The target was a DUF1566 domain-containing protein from Polaromonas sp. CF318.

Target sequence: MTAPAYNFNGRWGEYDQNVIGAQSRTDGVANTIAMAEAGSEIALKVLHLDFDGLKDLFIPSQTQLQHAYAVAPECFEKTGWYWSSTQGSRYNAFVQHFEYGCSDWLLKASEFRVRAFRAIPL

Its site combined helical surface with neighbouring loops and the end of the chain. The binder was a nanobody, numbered here sequentially rather than by an antibody scheme.

Starting nanobody: QVQLQESGGGLVQAGGSLRVSCAASGRTFDTLVMAWFRQAPGKEREFLAAMVKTIYTKYGDSVRGRFTISRDYAKNSVDLQLDGLRPEDTAVYYCAASNSVLGFLRPERYDYWGQGTQVTVSS

In silico complex, binder last:
Amino acid sequence: MTAPAYNFNGRWGEYDQNVIGAQSRTDGVANTIAMAEAGSEIALKVLHLDFDGLKDLFIPSQTQLQHAYAVAPECFEKTGWYWSSTQGSRYNAFVQHFEYGCSDWLLKASEFRVRAFRAIPL
Amino acid sequence: QVQLQESGGGLVQAGGSLRVSCAASGRTFDTLVMAWFRQAPGKEREFLAAMVKTIYTKYGDSVRGRFTISRDYAKNSVDLQLDGLRPEDTAVYYCAASNSVLGFLRPERYDYWGQGTQVTVSS
């Protein structure tokens, strides 16, 4: 599910940009593809990676990130927010904190950490 | 740098099926999207389907449920199965490839194109 420790900081999207197709709470791959098609910086960066061992990456959805907290929280930094690929509105998207499992919906133009996950190829 | 060659077009009666294939050669390592478009006379190129990397497929609204994109790794090809064909599906079918996911629904964003294969559906 998770890729080898590929992390970076970036913006989810531009101010006031509704990304059609990035609303799934469960399907991070579909969300990430929609984000990238629309020009999202973090989605383009994740999807354009083509290194051995870092292929087929995506930004986890809300439920994928929450599941990671439940089963492998030690694999994540305790401080700071992690972006999900789940858009809440044209203004906000879901974020997860790994210290106590807090979550929120924060402004998409903010810079937060991205931890890429690996998709299963079709 | 990337060469694309379509095959499999032809004449078929309404309700029939065809399979078109896109063989890719050259520097295909950098391509991130392989897609099928079609163009009927006097119309703009229409997005049909895309395979984004190895992890996602997207279909155009007009063909959802009738067309299926798939990859043949042995042949290094991306195929489009055309089922339930109608006369309005008559067009030149084009394979395209891009080094970027950005704007992959739009034909002007694609770097490489095949020459096209004609599909003609008789009534």
């Amino acid at each position: 599910m998770t890729a080898p420790a590929y992390n970076f900081n970036g913006r989810w999207g531009e101010y006031d940009q509704n990304v059609i197709g990035a609303q799934s709470r469960t399907d991070g791959v579909a969300n990430t593809i929609a984000m990238a098609e629309a020009g999202s910086e973090i989605a383009l960066k994740v999807l354009h990676l083509d290194f051995d061992g870092l292929k087929d990456l995506f930004i986890p959805s809300q439920t994928q990130l929450q599941h990671a907290y439940a089963v492998a929280p030690e694999c994540f930094e305790k401080t700071g927010w992690y972006w999900s690929s789940t858009q809440g509105s044209r203004y906000n998207a879901f974020v997860q904190h790994f210290e106590y499992g807090c979550s929120d919906w924060l402004l998409k133009a903010s810079e937060f950490r991205v931890r890429a996950f690996r998709a299963i190829p079709l | 740098q990337v060469q694309l060659q379509e095959s499999g077009g032809g004449l078929v009666q309404a309700g029939g099926s065809l399979r078109v294939s896109c063989a890719a050669s050259g520097r295909t390592f950098d391509t991130l999207v392989m897609a099928w478009f079609r163009q009927a006379p006097g119309k703009e190129r229409e997005f049909l389907a895309a395979m984004v990397k190895t992890i996602y497929t997207k279909y155009g609204d007009s063909v959802r449920g009738r067309f299926t994109i798939s990859r043949d790794y042995a042949k290094n090809s991306v195929d489009l199965q055309l089922d339930g064909l109608r006369p309005e599906d008559t067009a030149v079918y084009y394979c395209a490839a891009s080094n970027s996911v950005l704007g992959f629904l739009r034909p002007e964003r694609y770097d490489y194109w095949g020459q096209g294969t004609q599909v003609t559906v008789s009534s």

Every structure and binding effect described here was computed, not measured.

At the start, CDR2 lay between the target's helical V29, A30 and I33 and its loop residues D56, A119 and L122. CDR3 lay around target A36 and E37, and CDR1 touched target H48. Each variant was made from, and compared with, the template, meaning the best design so far.

I55M/T57A/L105G was predicted to bind better and became the template. M55 kept the isoleucine's contacts with target V29, D56 and A119 and also reached target L57, plausibly because methionine is longer and more flexible. Binder position 57 still only grazed target L122, while G105 gave up contact with target E37. No single mutation could be credited.

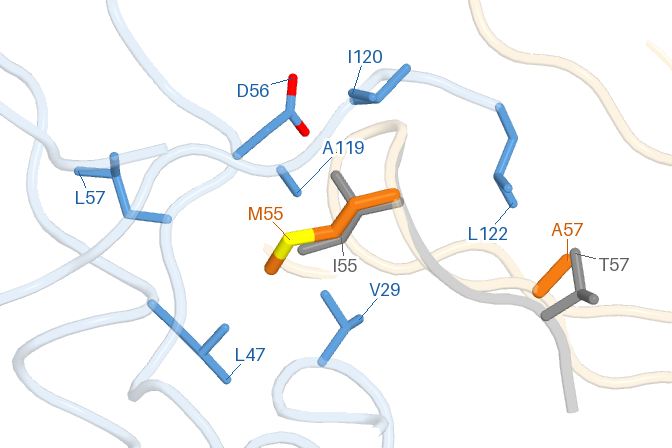
I55M and T57A near target V29, D56, L57, A119 and L122, with old side chains gray, new ones orange and target residues blue. In every panel, a dashed line is a polar contact in that particular model; the discussion ignores those that don't recur across predictions.

Predicted affinity was far lower for V52A/A57G/F104Y. In the template, V52 and F104 both rested against target I33, and A57 brushed target L122. Shrinking the valine and adding a hydroxyl to the phenylalanine might have spoiled that hydrophobic packing, but the variant could not be placed reliably, leaving its contacts unknown.

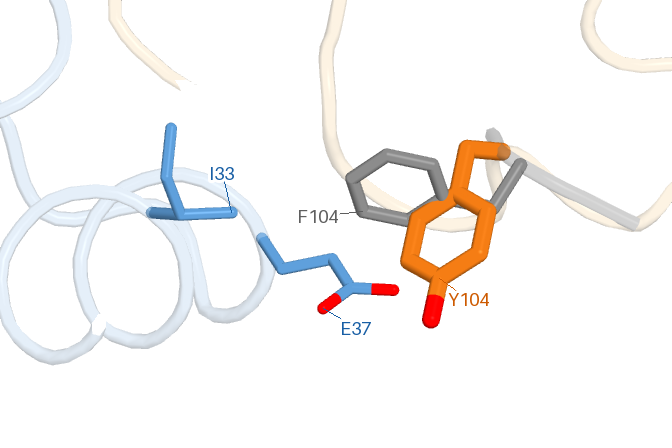
F104Y beside target I33 and E37, with the variant overlaid on the template's pose.

V52L/T54F/A57L scored far below the template, and its placement was also uncertain. T54 had hydrogen-bonded to target D56 through both side chain and backbone, and paired backbones with target L122. Phenylalanine lacks the hydroxyl, and three larger side chains may have crowded CDR2.

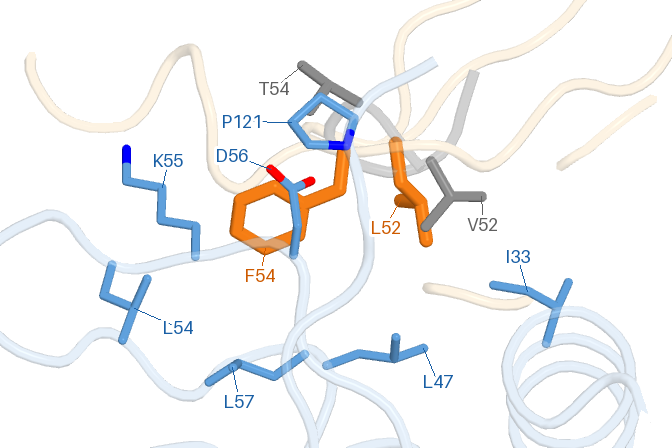
T54F and V52L overlaid on the template's pose, near target I33, L47, D56 and P121.

With M55I/R106L, predicted binding was sharply reduced. Restoring isoleucine lost target L57, and binder Y56 came away from target V29, although K53 gained hydrogen bonds to the target backbone. Position 106 had no stable target contact in either form, but an indirect effect could not be excluded.

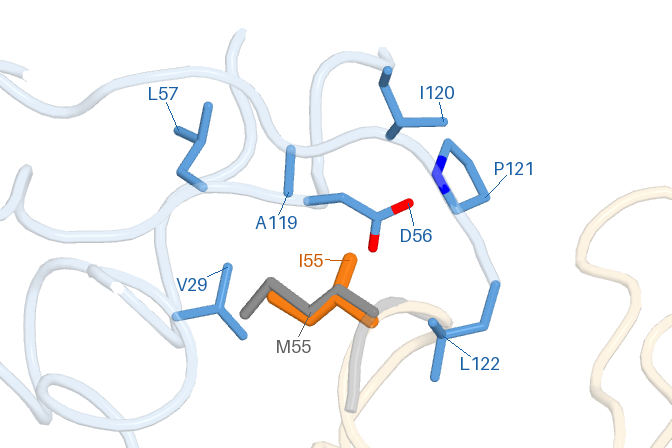
M55I among target V29, D56, L57 and A119.

L102P/R106D was a better predicted binder and was carried forward. L102 had leaned on target I33, A36 and E37, whereas proline only skimmed E37, and position 106 stayed off the interface. Meanwhile, binder V101 gained target A36 and E37, and binder L32 regained target H48. Proline may have stiffened CDR3 in a useful shape, though the charge reversal could also have mattered.

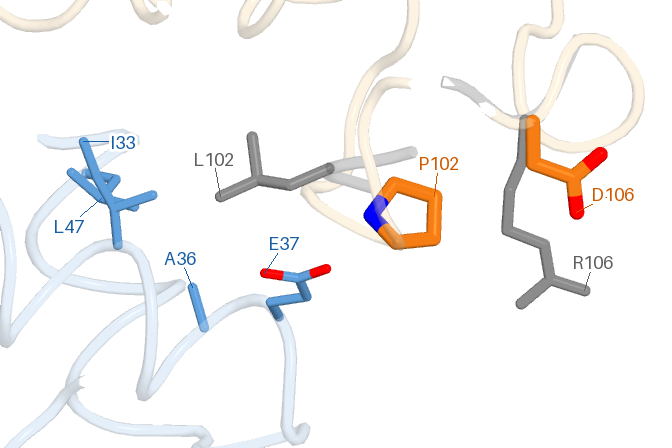
L102P and R106D with target I33, A36, E37 and L47.

K53L/P102R/G103P was predicted to bind worse. K53 had hydrogen-bonded to the backbone of target L47, L49 and K55, a job suited to lysine's amine. Leucine offered only packing, against target L47 and D56, which likely explained part of the decline. Positions 102 and 103 remained marginal neighbours of target E37.

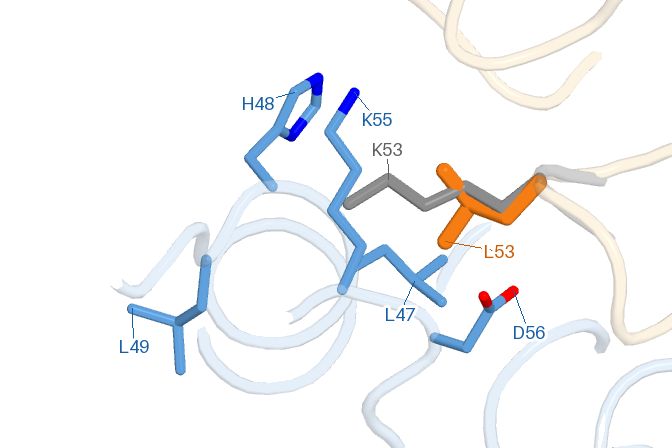
K53L beside target L47, L49, K55 and D56.

T54H/N99T/P102Y gave much lower predicted affinity. H54 kept the backbone bonds and touched target P121, but lost the side-chain bond to target D56. T99 lost the backbone hydrogen bond to target H48. Fuller contact between Y102 and target E37 apparently did not make up for these polar losses.

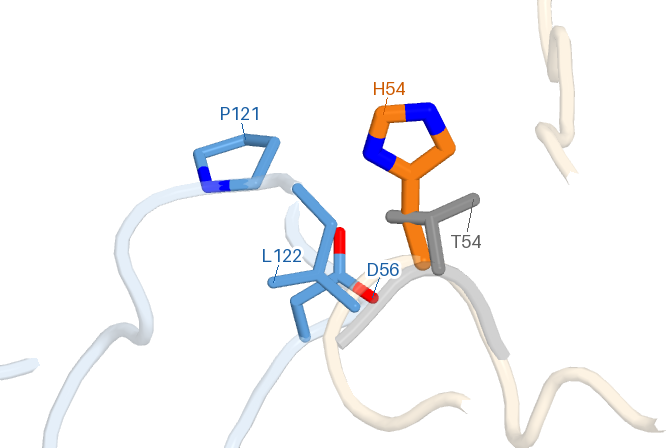
T54H with target D56, P121 and L122.

Y56V/N99K was a far poorer predicted binder. The tyrosine had covered target V29 and I33, while valine hardly reached I33, and binder V52 lost that residue too. K99 preserved the backbone bond to target H48, making the missing aromatic ring the likelier cause. A new salt bridge from binder K58 to target E37 did not rescue the variant.

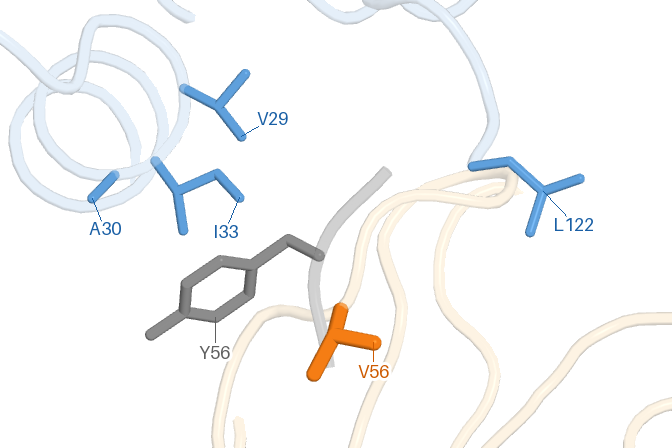
Y56V facing target V29, A30 and I33.

T31I/E108D left predicted binding essentially unchanged, so the template stayed. Neither position held a lasting target contact before or after, consistent with their tolerating these mutations.

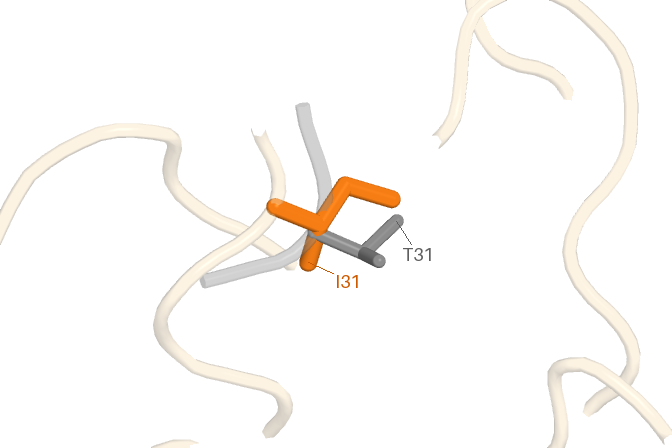
T31I, with no target residue near enough to draw.

T54I/M55N scored far below the template. I54 made broad contact with target V29, I33, L47, D56 and L57, but lost threonine's hydrogen bonds, while the shorter, polar N55 disengaged. The isoleucine seemed to take over much of methionine's hydrophobic patch at the cost of the loop's polar anchoring.

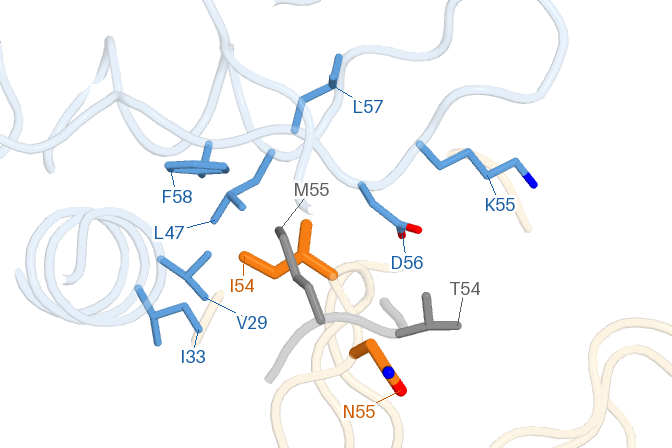
T54I and M55N near target V29, I33, L47, D56 and L57.

For T54S/P102R, predicted affinity was lower. Serine retained threonine's hydrogen bonds, and R102 even added one to the backbone of target E37, so the mutated residues' own contacts did not explain the result. Elsewhere, the binder's framework Y73 lost target D56 and its L32 lost target H48, hinting at a shifted fit.

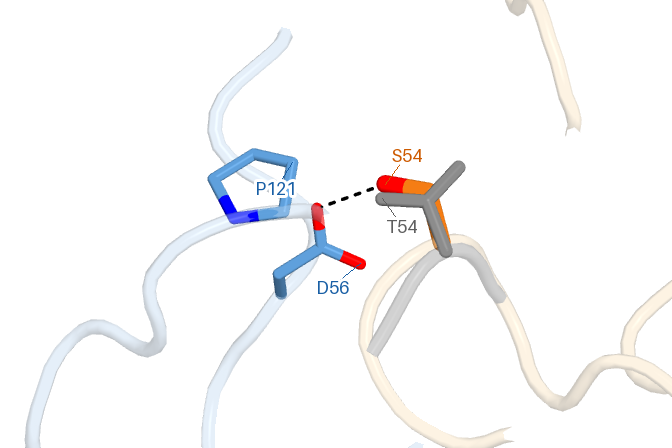
T54S next to target D56 and P121.

L32T/P102S/F104G was predicted to bind much worse. L32 had lain against target L47 and H48, but threonine only brushed H48. G104 lost the ring's contact with target I33, and position 102 stayed at the fringe of target E37. Both lost hydrophobic surface and a floppier CDR3 were plausible causes.

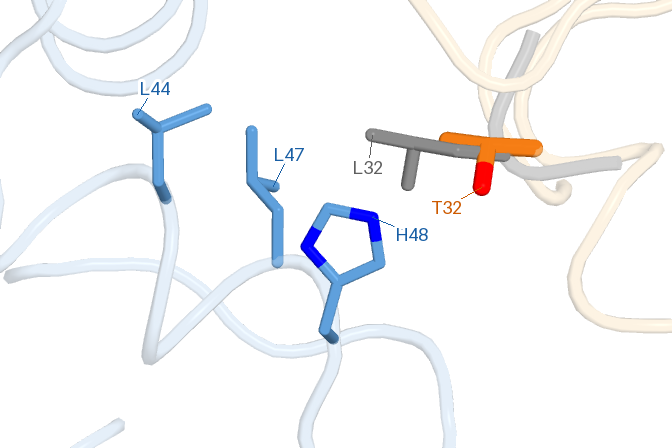
L32T opposite target L44, L47 and H48.

Predicted binding was greatly reduced by K53H/Y56V/G103H. Histidine kept the bond to target L47's backbone but not those to L49 and K55. V56 again scarcely reached target I33, and binder T54 lost its backbone pairing with target L122. H103, like glycine, only grazed target E37, so the damage probably lay in CDR2.

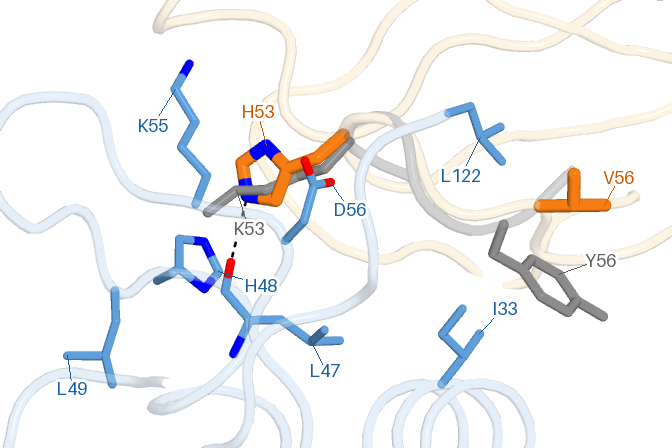
K53H and Y56V with target I33, L47, L49, K55 and L122.

T31I/G103K/P107S scored above the template and replaced it. The contacts offered no clear reason: positions 31 and 107 stayed off the target, K103 only skimmed target E37, and binder F104 lost target I33. Lysine might have attracted the nearby glutamate, or serine might have relaxed CDR3, but neither was tested alone.

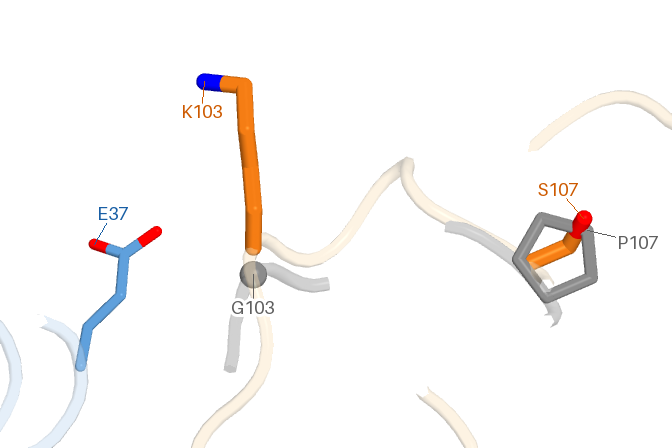
G103K and P107S with target E37.

M55I/K103G was a poorer predicted binder. Isoleucine once more fell short of target L57, and binder K53 lost its hold on target K55. Position 103 remained peripheral to target E37, now without a positive charge. The result fitted a preference for methionine at 55 without isolating it.

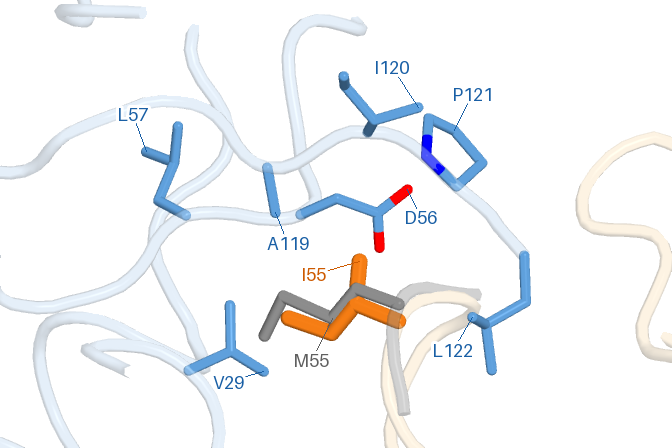
M55I beside target V29, D56, L57 and A119.

Y56L/K103Y had lower predicted affinity. Leucine held target I33 but not V29 or A30, which the template's tyrosine also covered, suggesting that this helix suited a broad ring. Y103 made only glancing contact with target E37 and also removed the lysine's charge.

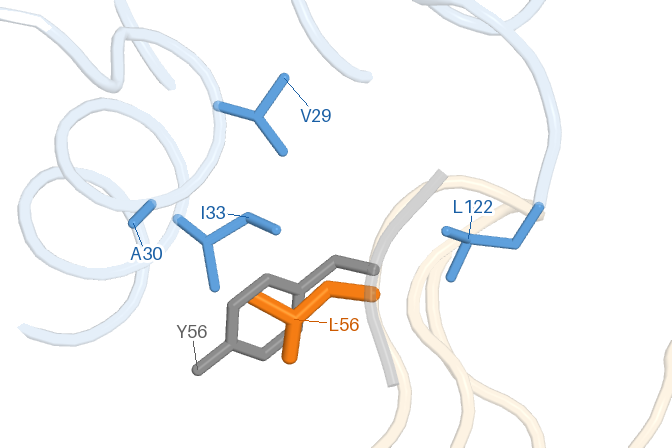
Y56L against target V29, A30 and I33.

The best design overall therefore carried T31I/I55M/T57A/L102P/G103K/L105G/R106D/P107S. It was predicted to bind far better than the starting nanobody, with a confidently modelled interface.

Final nanobody: QVQLQESGGGLVQAGGSLRVSCAASGRTFDILVMAWFRQAPGKEREFLAAMVKTMYAKYGDSVRGRFTISRDYAKNSVDLQLDGLRPEDTAVYYCAASNSVPKFGDSERYDYWGQGTQVTVSS

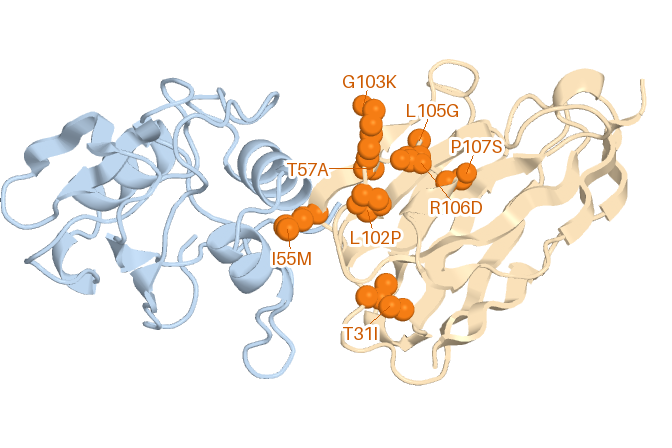
The final complex, with the target pale blue, the binder pale orange and side chains that differ from the start as orange spheres.

Against this target, the predictions favored a binder anchored through CDR2. They preferred lysine at 53 to bond with the target backbone, threonine at 54 to bond with target D56 and pair with L122, methionine at 55 to reach target L57, and tyrosine at 56 to cover target V29, A30 and I33. Hydrophobic support came from binder L32, M51, V52 and V101, while binder Y73 and N99 added hydrogen bonds to target D56 and H48, respectively. Near target E37, the favored CDR3 had proline at 102 and lysine at 103, despite little direct contact.

Because mutations always came in groups, these preferences remained inferences. The predictions argued against bulk at 54, shorter side chains at 55, losing the ring at 56, trimming the hydrophobic support, and trading CDR2's hydrogen bonds for extra packing.